# Shaping a minibinder for MalK

The target is MalK, the ATP-binding protein of the maltose/maltodextrin importer.

Target sequence: MSEPVLELRSISKNFGSNQALKDVNLTVPHGSLIVLLGPAGAGKTTTLRIIAGLEAPSSGEVFIEGMDFTQHQPNQRDIAMIFDNLALYPNKNGFDNIAAPLRIARRPKDEIKRRVMEIADLMKIGHILDRTPATFSGGERQRVALGRAMIREPRFYLLDEPLSSLDFMLRIDLRTELKRLQQESGRTFLFATPDYTEALALADTVCVLIDGEVRQIAKAQELYDEPVDRDVARFVGNPPINIVPARLTRENGSASLEIGSMHMKLPDHMEHGLPADISNVEIGVRPEHVRMVGSDSAESHLTGTVNDMEPLGMHTTVGVNLGGVDLFFTVPGVQEFTDGDKVEMHVDMESILFFDPQTGLRLT

Starting minibinder, 80 residues: MTKEQKQLTKEFAELLAQYGGVFSLLYDFDDEKGAVYTTLVPLDGAESSGLSREEFSKLFVKVLEQVEDLVLQYLERVDQ

The site on MalK includes strand residues A80 and M81, a loop running from F83 to P90, and helical residues such as N75 and I104. Arginines R49, R106 and R152 add positive charge.

All effects described here come from computationally predicted structures assessed at the interface, not from measurements. Each trial makes substitutions in the template, meaning the best design so far.

## Trial 1: L40M

If the binder undergoes L40M, its complex with the target is predicted to form less readily. Position 40 lies in the binder's second strand. Neither version can be placed reliably on MalK, so contacts cannot explain the result. The starting design remains the template.

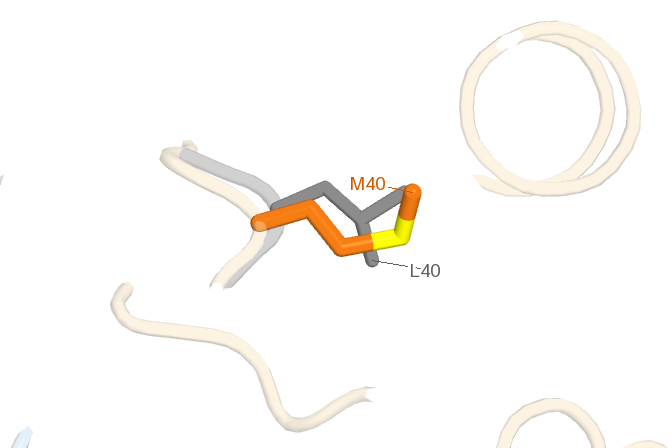
L40M, with the old side chain gray and the new one orange; target residues, blue in close-ups, are too distant to appear here. Dashes in these pictures mark polar contacts in a single prediction; the text follows the consensus of the predictions, so the two can differ.

## Trial 2: T39W

Predicted binding with T39W worsens. A small polar side chain in the second strand becomes a bulky aromatic one. Size may be the problem, but there is no dependable model of either complex to check this against. T39 stays.

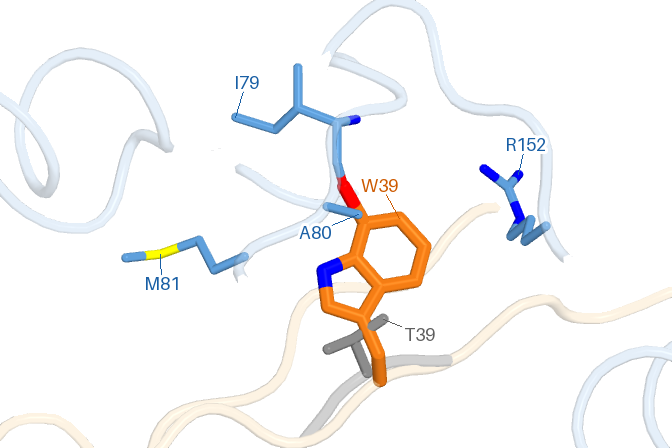
T39W beside target I79, A80, M81 and R152.

## Trial 3: F60Y

F60Y leaves the binder's modelled hold on the target about as it was. The substitution adds a hydroxyl to a ring in the third helix, and the binder's placement remains uncertain. The template is unchanged.

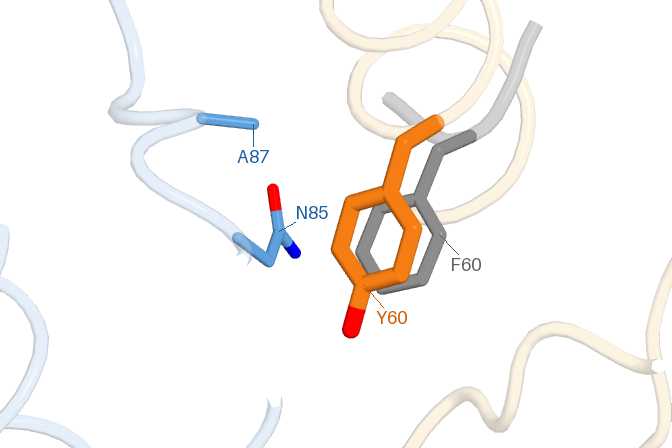
F60Y beside target N85 and A87.

## Trial 4: S57W

With the template as the baseline, S57W lowers predicted affinity. A large indole replaces a small serine side chain in the third helix. With the binding arrangement unresolved, the cause is unknown, and S57 stays.

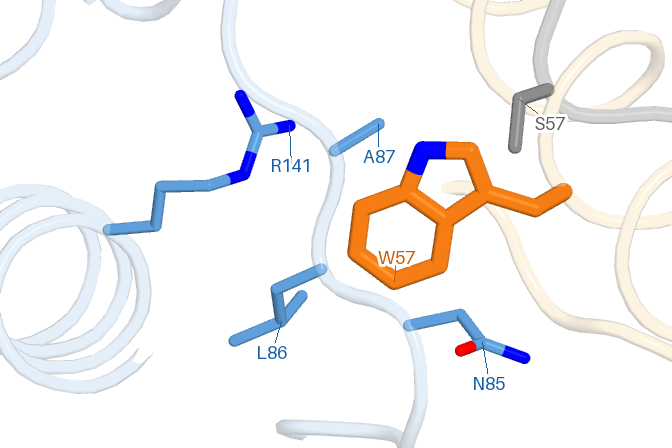
S57W with target N85, L86, A87 and R141.

## Trial 5: L75Y

Carrying L75Y, the modelled complex appears far more stable than the template's. The leucine version has no well-defined place on MalK. Now Y75, late in the third helix, hydrogen-bonds to the backbone of target I104 and rests against target R106.

Tyrosine offers both a ring to lie along an arginine and a hydroxyl to meet a backbone group, a pairing that plausibly anchors the helix. This variant becomes the template.

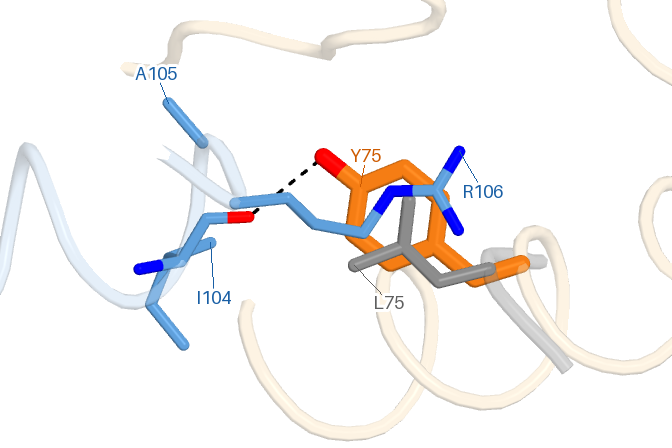
L75Y with target I104, A105 and R106.

## Trial 6: L40M

Judged against the new template, L40M confers essentially no change in predicted binding. Binder L40 only grazes target F83, and methionine makes no consistent contact, so little seems to be at stake. Comparison with trial 1 shows that a substitution's effect can depend on its background. L40 stays.

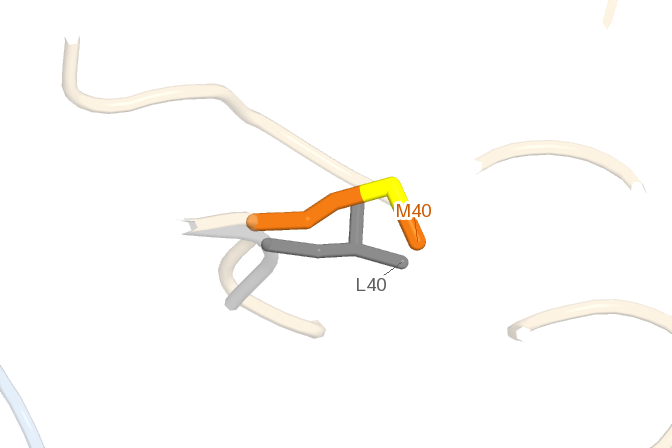
L40M, with no target residue near enough to show.

## Trial 7: T39F+F56H+V61I+E68L

If the binder undergoes T39F+F56H+V61I+E68L, the complex is expected to form far less readily. In the template, T39 hydrogen-bonds to target R152. Along the third helix, F56 contacts target N85, V61 meets target Y89 and P90, and E68 hydrogen-bonds to Y89 while touching both it and target I104.

The variant no longer has a reliable placement. The four changes arrive together, so none can be singled out, and none is kept.

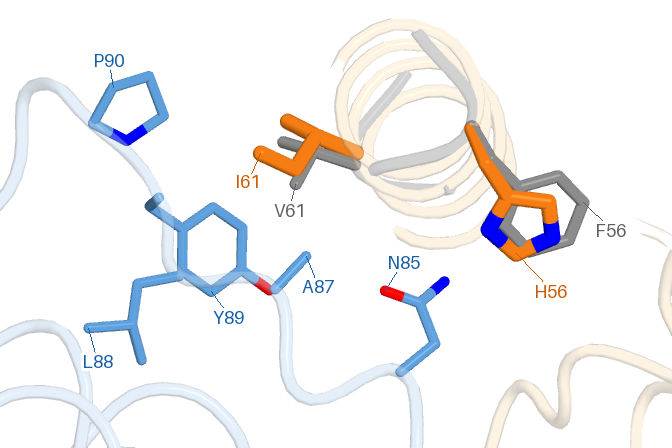
V61I and F56H, overlaid on the template's pose, with target N85, A87, L88, Y89 and P90.

## Trial 8: E68V

Computed binding with E68V worsens sharply. Valine cannot replace glutamate's hydrogen bond to target Y89, has less reach toward target I104, and is less suited to a helix. The binder's placement again becomes uncertain.

This trial isolates position 68. Leucine also lacks a hydrogen-bonding group, so E68L may have contributed to the loss in trial 7. E68 stays.

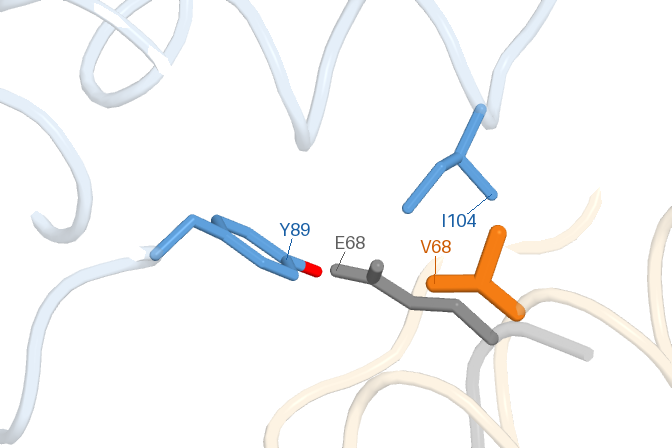
E68V with target Y89 and I104.

## Trial 9: L43G+V61F+L64I+Y75V

L43G+V61F+L64I+Y75V leaves the predicted hold on the target much looser. In the template, loop residue L43 lies against target R49 and hydrogen-bonds to it through the backbone, while binder V61 and L64 both contact target Y89.

The variant cannot be positioned with confidence. Given trial 5, losing the Y75 ring and hydroxyl is a likely contributor, though altered packing around target Y89 could also matter. The template stands.

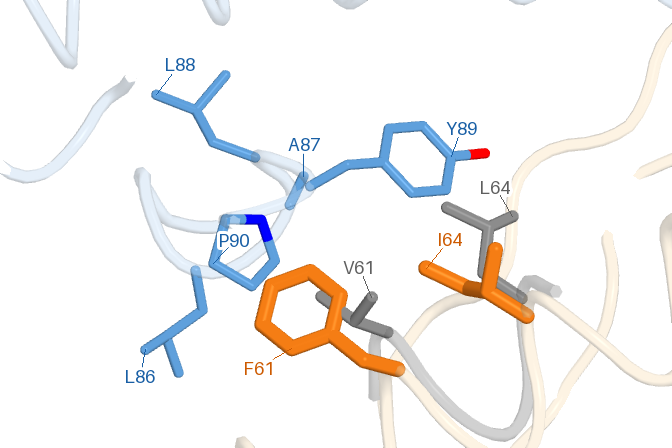
V61F and L64I with target residues L86 through P90.

## Trial 10: T39N

Relative to the template, T39N raises predicted affinity. This strand position exchanges a hydrogen bond to target R152 for one to the backbone of target M81. Elsewhere, binder Y75 gains packing against target I104.

Asparagine's amide reaches farther than threonine's hydroxyl, which may let it tie the binder more closely to the target strand. N39 joins the template.

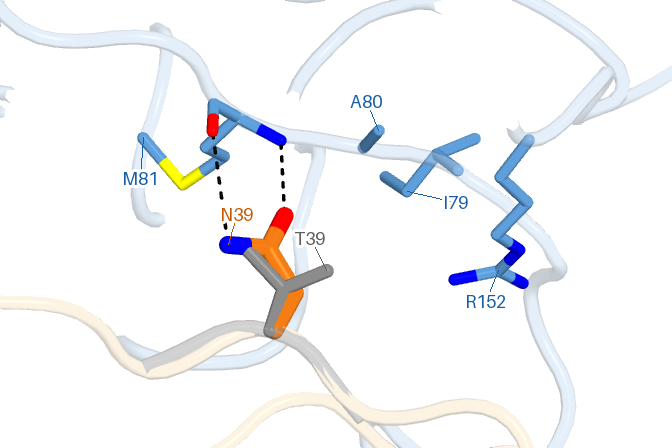
T39N with target I79, A80, M81 and R152.

## Trial 11: D28F+L43G+D44P+S57Q

Carrying D28F+L43G+D44P+S57Q, the computed complex appears more stable than the template's. In the first strand, D28 forms a salt bridge with target R152 and hydrogen-bonds to the target backbone at Q76, R77 and D78, but it also sits near the negative charge of D78. Phenylalanine gives up those bonds and lies against Q76 and D78, possibly relieving repulsion.

Binder position 57 trades a hydrogen bond to target N85 for packing against A87. In the binder's loop, G43 loses most of leucine's contact with target R49, and P44 only brushes R49, as aspartate does.

Elsewhere, binder S24 gains a hydrogen bond to R49, and F29 gains packing and a backbone-to-backbone hydrogen bond with target N75. Binder V41 and Y75 lose packing against target L54 and I104, respectively. All four substitutions enter the template, with the credit belonging to the set.

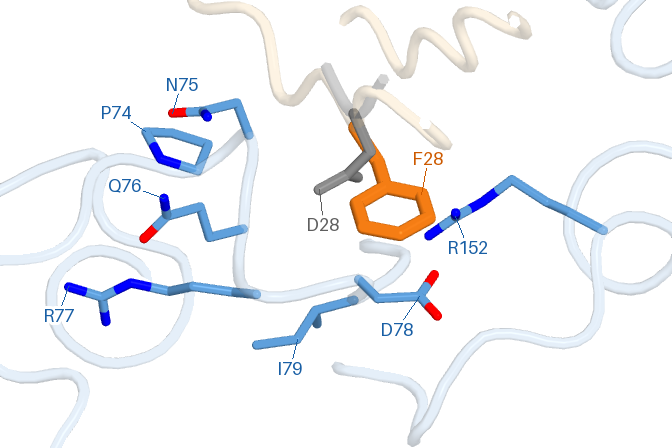
D28F with target residues P74 through I79 and R152.

## Trial 12: G34D+V36W+N39F+Y75D

Judged against the template, G34D+V36W+N39F+Y75D confers greatly diminished predicted binding. Both new aspartates form salt bridges with target R106, which second-strand G34 scarcely reaches. W36, like valine, only skims target I104 and A105. F39 extends its position's packing from target M81 to L86 and A149.

However, binder positions 39, 75 and 29 lose their hydrogen bonds to the target backbone. These losses may outweigh the added contacts, although no single cause is isolated. The template is retained.

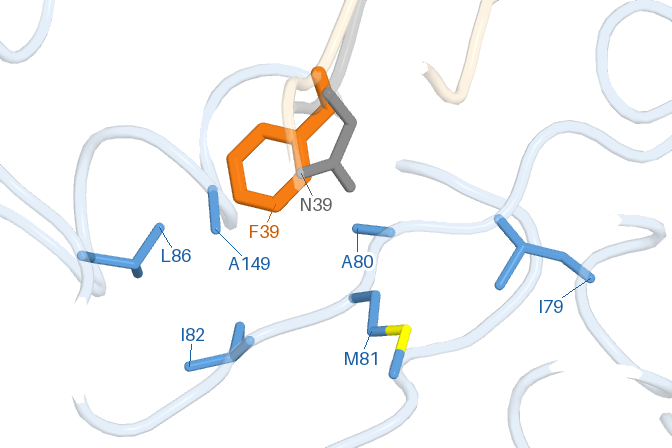
N39F with target I79 through I82, L86 and A149.

## Trial 13: F60L

If the binder undergoes F60L, the complex is predicted to form about as readily. F60 contacts target F83, N85 and A87, whereas the smaller leucine reaches only A87. New hydrogen bonds from binder P42, R53 and Q57 to target R49, D84 and L86, respectively, may compensate. F60 stays.

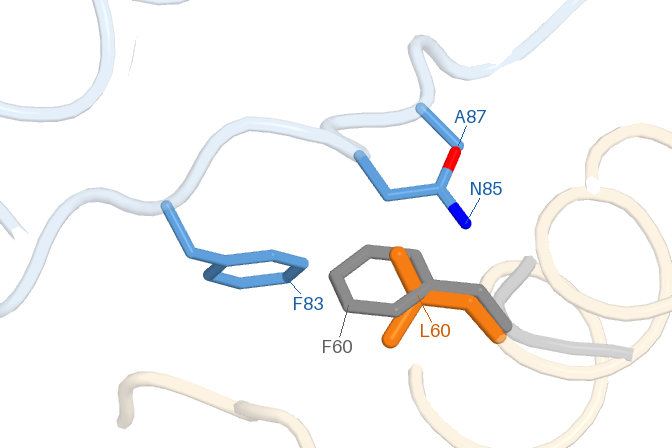
F60L with target F83, N85 and A87.

## What MalK wants from a binder

The best design is that of trial 11, with predicted binding far better than the start's. It carries D28F+T39N+L43G+D44P+S57Q+L75Y.

Final sequence: MTKEQKQLTKEFAELLAQYGGVFSLLYFFDDEKGAVYTNLVPGPGAESSGLSREEFQKLFVKVLEQVEDLVLQYYERVDQ

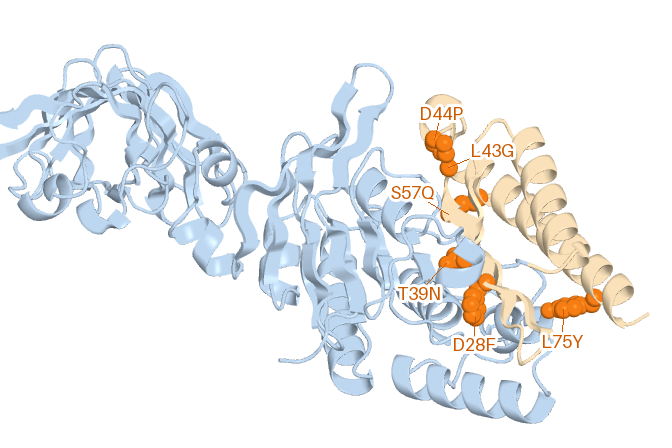
The final complex, with the target pale blue, the binder pale orange, and side chains that differ from the start as orange spheres.

The predictions favor well-placed hydrogen-bonding side chains at three binder positions: tyrosine at 75, meeting target I104 and R106; glutamate at 68, meeting target Y89; and asparagine at 39, meeting the target M81 backbone. Single substitutions support each choice.

Around them, binder Y27 and F29 pair with the backbone of target N75, and hydrophobic L26, V41 and L64 cover target L54, M81, F83 and Y89. Binder F28, G43, P44 and Q57 are favored as a group. Position 60 accepts phenylalanine or leucine, and position 40 tolerates methionine once Y75 is present.

The predictions argue against valine at 68 and, in the starting background, tryptophan at 39 or 57. Combined substitutions also suggest caution about placing phenylalanine at 39 or giving up Y75, even in exchange for extra packing or salt bridges.